Interviewer: What surface of the target does this binder cover?

Designer: A patch of loops, helices and a short stretch of strand on a UspA domain-containing protein from Listeria. Every structure and binding outcome here is predicted, not measured.

Interviewer: The target sequence is: MDKYNRILVAIDGSEPAKLAFEKGLELALKLDGVLGIASIVDIRAFSPNVSYDGSLEEKAELELKGNVNEYAEEARAKGVKQVETFVAKGNPKILLSTDIPAEFQADLIICGATGMNRVEKLVLGSVSSYIMAHAICDTLIAR

The starting minibinder is: SPVARVKAVRKLMEDAFAELAQKLPGKSEEQKKKIAERMVLFGDSVWADYGEEEDPQKLTDALKEVAHAFVGPGPAVDARIEELAAAIRAVMQ

The two are predicted to dock like this:
Amino acid sequence: MDKYNRILVAIDGSEPAKLAFEKGLELALKLDGVLGIASIVDIRAFSPNVSYDGSLEEKAELELKGNVNEYAEEARAKGVKQVETFVAKGNPKILLSTDIPAEFQADLIICGATGMNRVEKLVLGSVSSYIMAHAICDTLIAR
Amino acid sequence: SPVARVKAVRKLMEDAFAELAQKLPGKSEEQKKKIAERMVLFGDSVWADYGEEEDPQKLTDALKEVAHAFVGPGPAVDARIEELAAAIRAVMQ
């Protein structure tokens, strides 16, 4: 049975994203794996009518690169031997289920839960739900 | 494969949006290329959200909204988007 060697974590700066990073970091250390860290400028948050020239998307991308780099530095400082980073613009559903996992050759994708509903059932965001349904490899929801 | 399906859909969008952008008056070839690329970017966001919708008109309407924002409405634009939406749905089967 193959172990998880190439672990991809989806980060959006939220508290669930920190939990996803911590789980990926833990597994990469325990399994002596490569850690991939991905963050997406969600183009669905931008309107063609309002953000016509794309400059807002580019500014957001730069900010995410800084954030992802901070996570990568933390992972390396804690002993992960190889860390790769991915920042892209687009729909996170496609990019995190297909494009980036294929580029990184991920064998595990980790993303965070959104929270719990009023009957304490796990609530997944639309991106996490899509990844679970369409990912090219195994998925893990950090909670 | 999911990778092959995504590539096929993006190619369909690239072709359709390049064709639509090429008809824009007063734009350089570089401007038309950038506009087409931005249409693909926004179309890709629509496809993931609406490509599996039970109502086929939802994908078509969403893609028309993208195209109209960049090249304006019109019968030729709408007809091309209807063809695009149908082709995307065929890839998804």
């Amino acid at each position: 049975m193959d172990k998880y060697n190439r672990i991809l974590v989806a980060i959006d700066g939220s508290e669930p994203a920190k939990l996803a990073f911590e789980k990926g970091l833990e597994l990469a250390l325990k399994l002596d794996g490569v850690l991939g860290i991905a963050s997406i400028v969600d183009i669905r948050a931008f309107s063609p009518n309002v953000s016509y020239d794309g400059s807002l998307e580019e500014k957001a991308e730069l900010e995410l690169k800084g954030n992802v780099n901070e996570y990568a530095e933390e992972a390396r400082a804690k002993g992960v031997k190889q860390v790769e980073t991915f920042v892209a613009k687009g729909n996170p559903k496609i990019l995190l289920s297909t494009d980036i996992p294929a580029e990184f050759q991920a064998d595990l994708i980790i993303c965070g839960a959104t929270g719990m509903n009023r009957v304490e059932k796990l609530v997944l965001g639309s991106v996490s739900s899509y990844i679970m349904a369409h990912a090219i490899c195994d998925t893990l929801i950090a909670r | 494969s999911p990778v092959a399906r995504v590539k096929a859909v993006r190619k369909l969008m690239e072709d359709a949006f390049a064709e639509l952008a090429q008809k824009l008056p007063g734009k350089s070839e570089e401007q038309k290329k950038k506009i087409a690329e931005r249409m693909v970017l926004f179309g890709d966001s629509v496809w993931a959200d609406y490509g599996e919708e039970e109502d086929p008109q939802k994908l078509t309407d969403a893609l028309k909204e993208v195209a109209h924002a960049f090249v304006g409405p019109g019968p030729a634009v709408d007809a091309r988007i209807e063809e695009l939406a149908a082709a995307i749905r065929a890839v998804m089967q």

The first trial is p.Phe42Ala. The binder's Phe42, in helix 2, rests against target Ile43, Ser47 and Pro48. How does the bound state respond?

Designer: It is predicted to be greatly destabilised, with no reliable pose. A methyl group probably cannot fill the space the ring occupies.

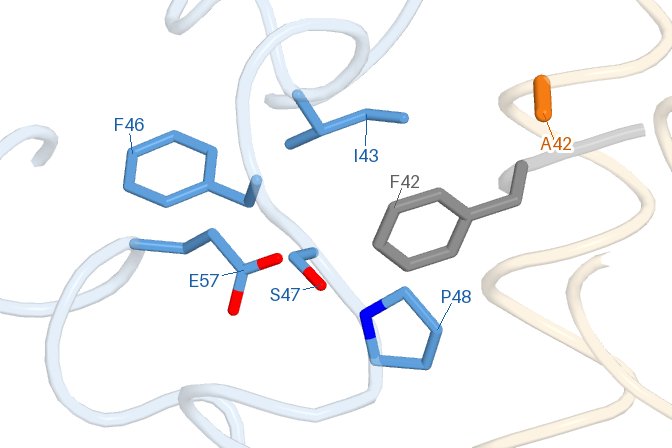
The p.Phe42Ala site near target Ile43, Ser47 and Pro48, with the old side chain gray, the new one orange and target residues blue. Only one of the repeated predictions is pictured each time, with dashes for its possible hydrogen bonds; the discussion ignores those that don't recur across predictions.

Interviewer: Take p.Arg10Ala + p.Leu41Ile. Arg10, in helix 1, forms a salt bridge with target Asp99, while Leu41 touches target Ile43 and Lys89. Is association less stable?

Designer: Yes, in the prediction. Ile41 keeps the same partners, but Ala10 has no lasting contact. The missing salt bridge is a plausible cause, though neither substitution is tested alone.

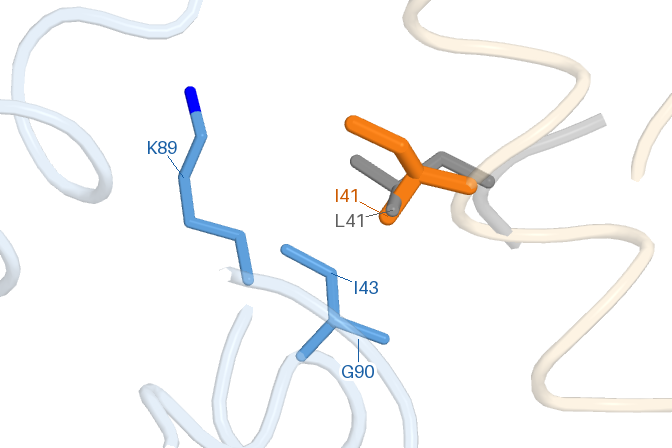
The p.Leu41Ile site beside target Ile43, Lys89 and Gly90.

Interviewer: Phe70, in helix 3, lies against target Pro48. Would p.Phe70Glu bind less well than the baseline, our best design so far?

Designer: Yes, it is expected to. Glu70 hardly reaches Pro48, and binder Arg38 loses its hydrogen bonds to the target backbone. A carboxylate is probably poor cover for proline's nonpolar ring.

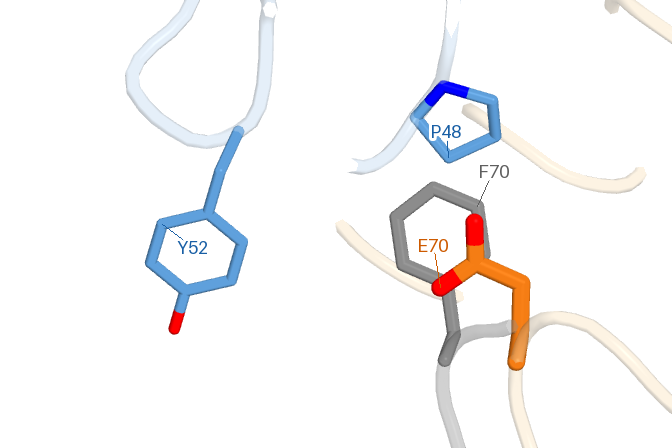
The p.Phe70Glu site with target Pro48 and Tyr52.

Interviewer: Arg38, in helix 2, hydrogen-bonds to the backbone of target Ser51 and Tyr52, touches Tyr52 and Asp53, and pairs with Glu57. Does p.Arg38Gln damage the interface?

Designer: No, predicted binding holds, and the baseline stays. Gln38 retains the target Ser51 bond and Asp53 contact, while binder Phe42 picks up target Phe46. The salt bridge seems dispensable here.

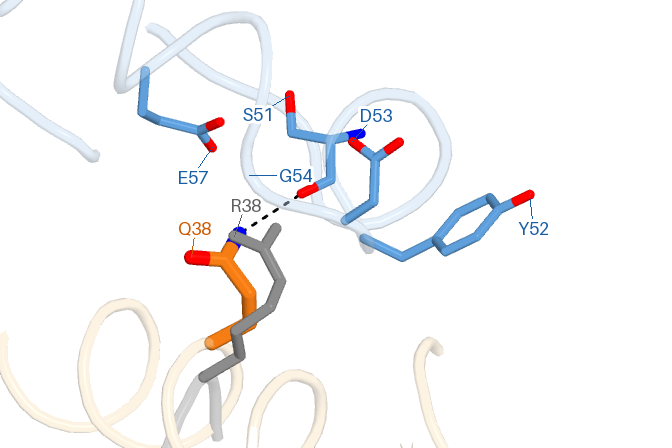
The p.Arg38Gln site with target Ser51, Tyr52, Asp53 and Glu57.

Interviewer: Does p.Arg10Ile + p.Arg38Tyr, replacing the partners of target Asp99 and Glu57, tighten or loosen the modelled complex?

Designer: It loosens it severely, leaving no dependable pose. Losing both salt bridges or accommodating a rigid ring might be responsible; I cannot separate the two substitutions.

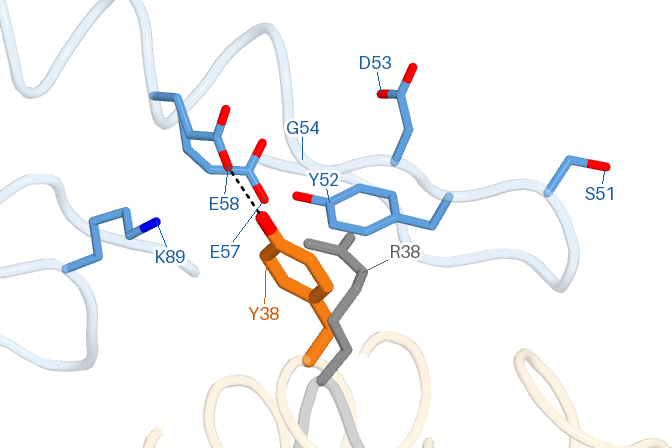
The p.Arg38Tyr site near target Ser51, Tyr52 and Glu57.

Interviewer: What does p.Phe70Ile, again at the contact with target Pro48, do to the bound state?

Designer: The modelled bound state is stabilised, and this becomes the baseline. Ile70 still covers Pro48. Binder Arg38 gives up its backbone bond to target Tyr52 and gains bonds to the backbone of Ser47 and Pro48. A smaller hydrophobic side chain may let that loop settle closer.

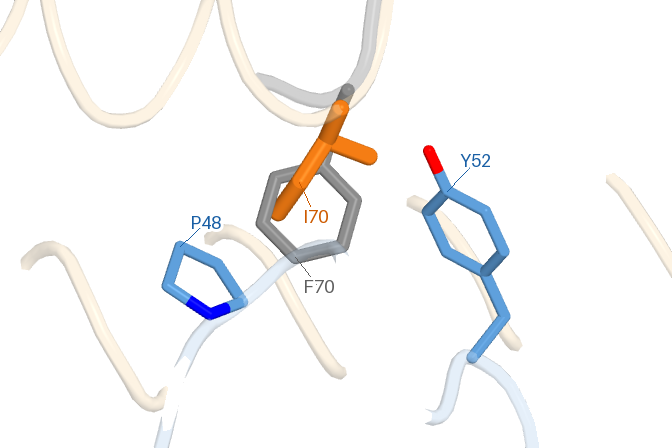
The p.Phe70Ile site with target Pro48 and Tyr52.

Interviewer: Consider p.Leu41Tyr + p.Glu52Lys. Leu41 meets target Ile43 and Lys89, and the binder's loop residue Glu52 touches and hydrogen-bonds to target His134. Does stability fall?

Designer: Yes, the computed association is much less stable. Tyr41 keeps its partners and Lys52 still bonds to His134, but binder Ser45 loses its backbone bond to target Asn91. Either the added bulk or the reversed charge could be unsettling the fit.

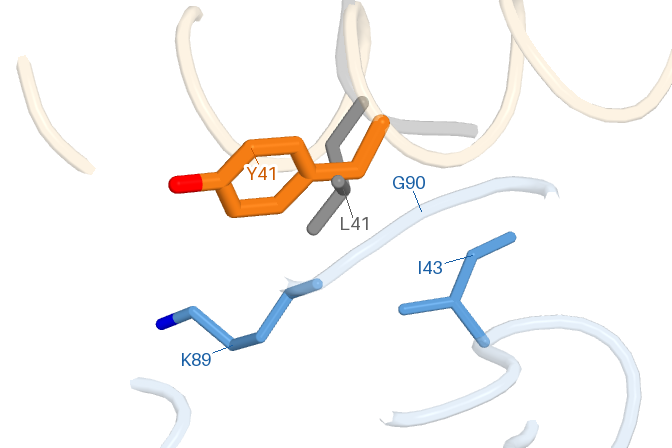
The p.Leu41Tyr site beside target Ile43, Lys89 and Gly90.

Interviewer: Asp44, in binder helix 2, only grazes target Ile94. Would p.Asp44Leu bind less well?

Designer: No, about as well by prediction, so it is not adopted. Leu44 finds no consistent partner, and extra hydrophobicity presumably offers little without one.

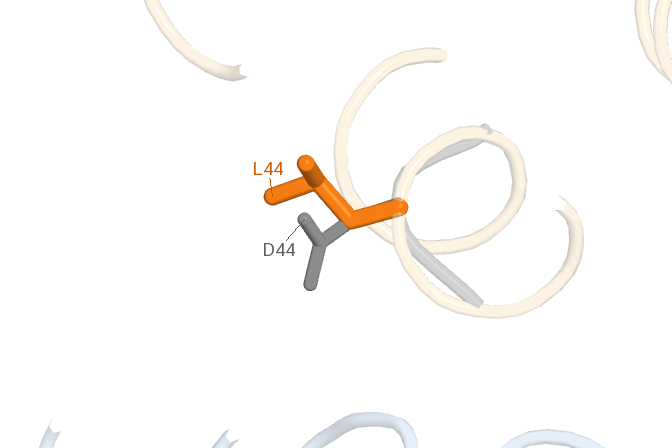
The p.Asp44Leu site, with no target residue close enough to draw.

Interviewer: Ser45 and Asp49, in binder helix 2, hydrogen-bond to target Asn91, and Asp49 forms salt bridges with target Arg44 and Lys93. Does p.Ser45Met + p.Asp49Glu harm the interface?

Designer: Yes, predicted binding suffers badly, and no convincing pose emerges. Methionine removes a hydroxyl and glutamate extends the acid's reach. This polar cluster may need short side chains, though either change could dominate.

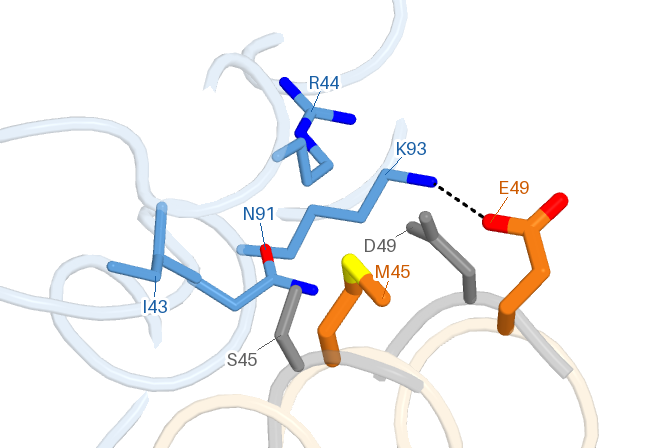
The p.Ser45Met + p.Asp49Glu sites with target Arg44, Asn91 and Lys93.

Interviewer: Phe42 now contacts target Ile43, Phe46, Ser47 and Pro48, and Ser45 bonds to Asn91. Which way does p.Phe42Tyr + p.Ser45Asp move the complex?

Designer: The modelled complex loosens considerably. Tyr42 bonds to the backbone of target Phe46 and Asp45 pairs with target Arg44, but Ser47 packing and position 45's backbone bond to Asn91 disappear. The new polar contacts may not repay the cost of burying those groups.

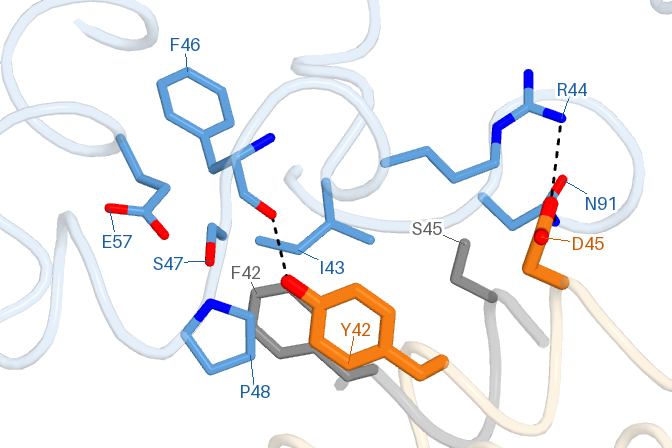
The p.Phe42Tyr + p.Ser45Asp sites with target Arg44, Phe46, Pro48 and Asn91.

Interviewer: How would you characterise p.Phe42Lys + p.Glu52Asp, changing the ring against target Ile43 and Pro48 and the acid at target His134?

Designer: The bound state is predicted to be strongly destabilised. Asp52 keeps the hydrogen bond. Lys42 bonds to the backbone of target Ile43 and Phe46 but packs only against Pro48, and binder Arg38 lets go of Ser47 and Pro48. I suspect the lost ring, though it is not isolated here.

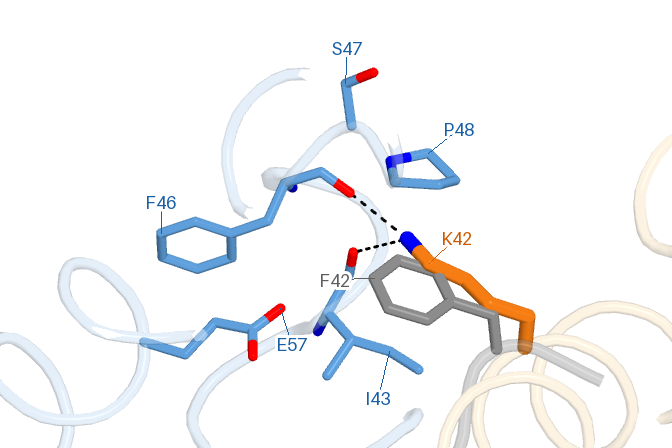
The p.Phe42Lys site with target Ile43, Phe46, Ser47 and Pro48.

Interviewer: Next is p.Pro2Arg + p.Ala69Gln. Pro2, in helix 1, touches target Ile136. Ala69, in helix 3, touches target Pro48 and Asn49 and bonds through its backbone to Tyr52. Does association become less stable?

Designer: No, it is computed to be more stable, and both substitutions enter the baseline. Arg2 hydrogen-bonds to target Thr98 and Tyr130 and lies against His134, while Gln69 retains only Pro48. Arginine's reach to those hydroxyls could explain the gain, but the credit belongs to the pair.

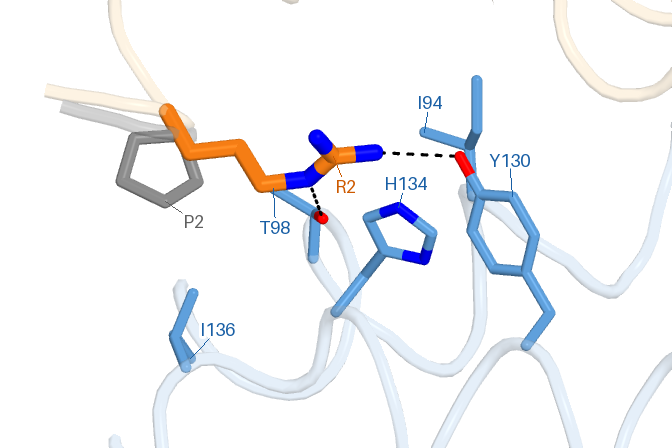
The p.Pro2Arg site with target Thr98, Tyr130, His134 and Ile136.

Interviewer: Would p.Phe42Gln alone, replacing the ring against target Ile43, Phe46, Ser47 and Pro48, bind less well?

Designer: Yes, far less well in the prediction. Gln42 retains only Pro48, and binder Val6 loses target Ile94. Together with the alanine result, this suggests the site needs a broad nonpolar face.

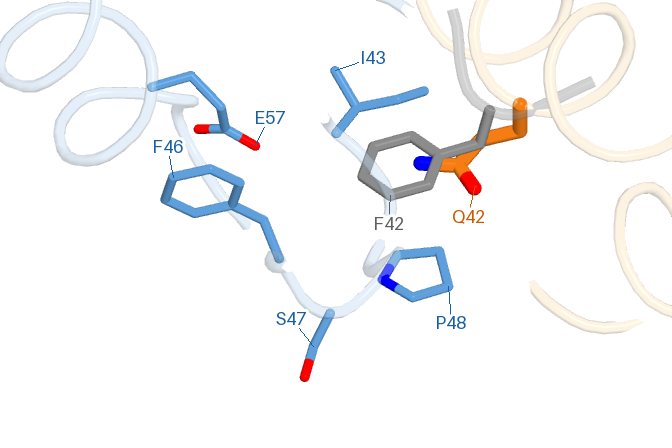
The p.Phe42Gln site with target Ile43, Phe46, Ser47 and Pro48.

Interviewer: Val71, in binder helix 3, has no persistent target contact. Does p.Val71Leu damage the interface?

Designer: No, binding is expected to hold, and the baseline is unchanged. Leu71 also stays clear of the target, which probably explains the indifference.

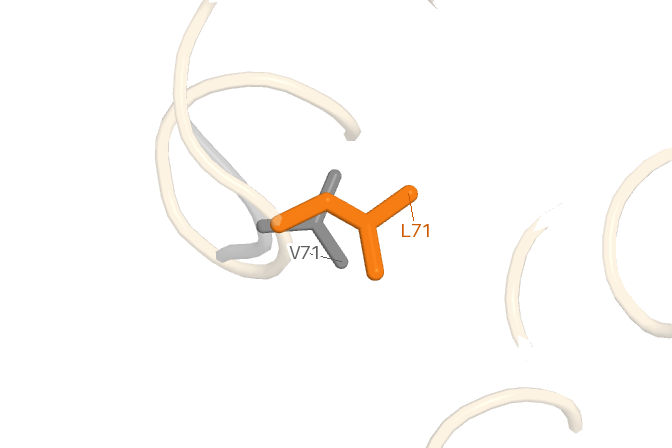
The p.Val71Leu site, with no target residue within drawing range.

Interviewer: Does p.Arg38Glu + p.Phe42Met tighten or loosen things? Both original residues grip the target's Ser47 and Pro48, and Arg38 also pairs with Glu57.

Designer: The computed complex is much looser. Glu38 merely brushes target Val50 and Ser51, and Met42 scarcely meets Ile43. Repulsion from Glu57 and loss of the flat ring could both contribute.

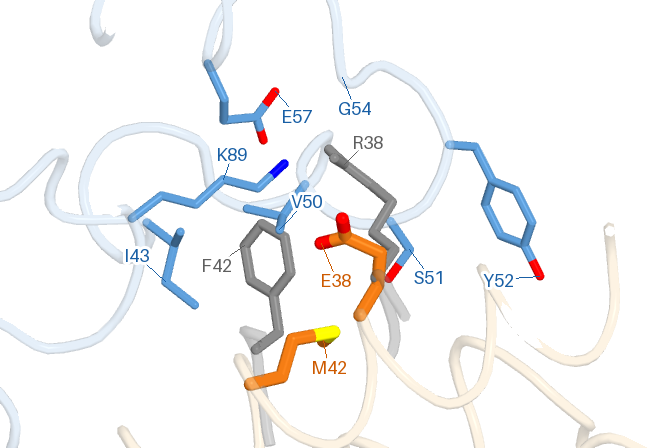
The p.Arg38Glu + p.Phe42Met sites with target Ile43, Val50, Ser51 and Glu57.

Interviewer: Met13, in binder helix 1, makes no regular contact with the target. What is the impact of p.Met13Gln?

Designer: The predicted bound state is destabilised. Gln13 makes no regular contact either, so its own contacts offer no explanation. Elsewhere, binder Val6 loses target Ile94 and Ser45 its backbone bond to Asn91, perhaps because the binder's internal packing shifts.

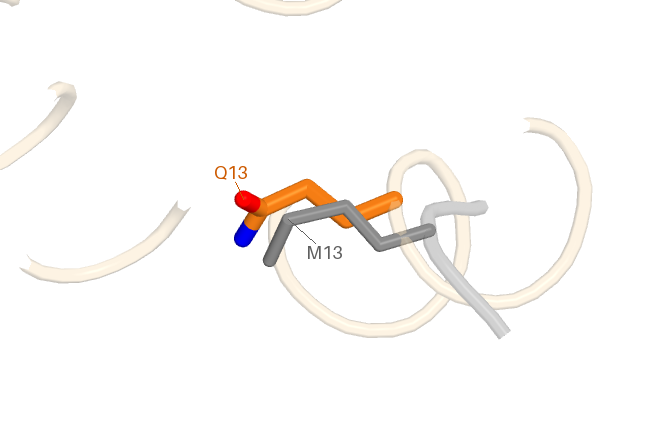
The p.Met13Gln site, with no target residue near enough to show.

Interviewer: Val6, in binder helix 1, sits against target Ile94 and Thr98. Does p.Val6Met make association less stable?

Designer: Yes, according to the prediction. Met6 keeps both partners and also reaches target Asp99. The longer side chain may crowd a space that suits valine.

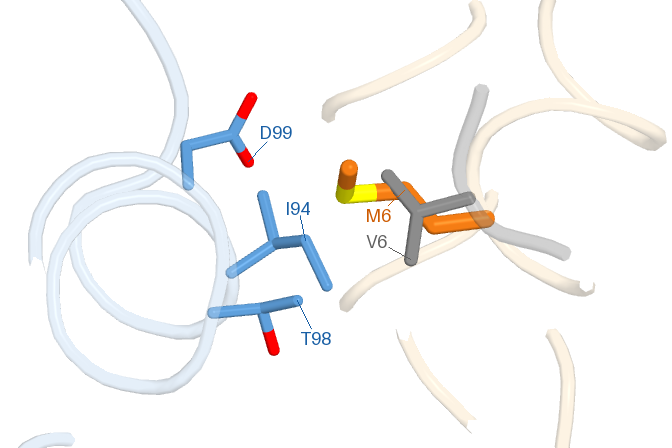
The p.Val6Met site with target Ile94, Thr98 and Asp99.

Interviewer: Which design is best overall?

Designer: The one carrying p.Pro2Arg + p.Ala69Gln + p.Phe70Ile. It is predicted to bind far better than the start, with a confidently modelled interface.

Its sequence is: SRVARVKAVRKLMEDAFAELAQKLPGKSEEQKKKIAERMVLFGDSVWADYGEEEDPQKLTDALKEVAHQIVGPGPAVDARIEELAAAIRAVMQ

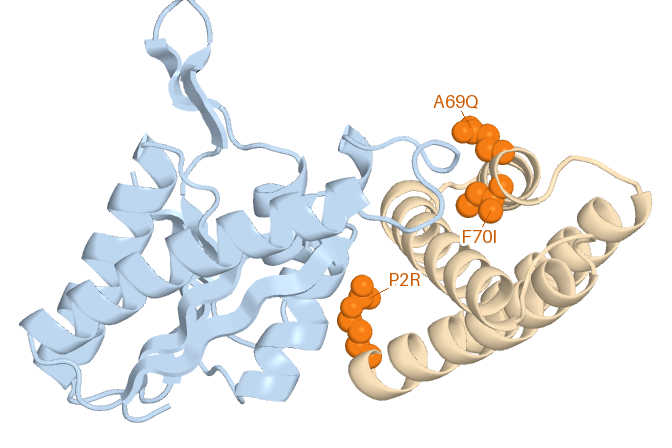
The whole final complex, target pale blue and binder pale orange, with side chains that differ from the start as orange spheres.

Interviewer: What does this target want from a binder?

Designer: The predictions favor nonpolar cover for the target's Ile43 to Pro48 stretch: phenylalanine at binder position 42, leucine at 41 and isoleucine at 70. Binder Val6, Trp47 and Ala48 cover target Ile94.

Around that packing, they favor binder Ser45 and Asp49 at the target's Arg44, Asn91 and Lys93 cluster, Arg10 opposite Asp99, and Glu52 at His134, although the evidence comes from paired substitutions. So does the support for binder Arg2, reaching target Thr98 and Tyr130, alongside Gln69. Position 38 appears to suit a flexible hydrogen-bond donor, arginine or glutamine.

They argue against shrinking Phe42 or making it polar, placing an acid at 70, lengthening Val6, or putting glutamine at 13, even though that position stays off the interface.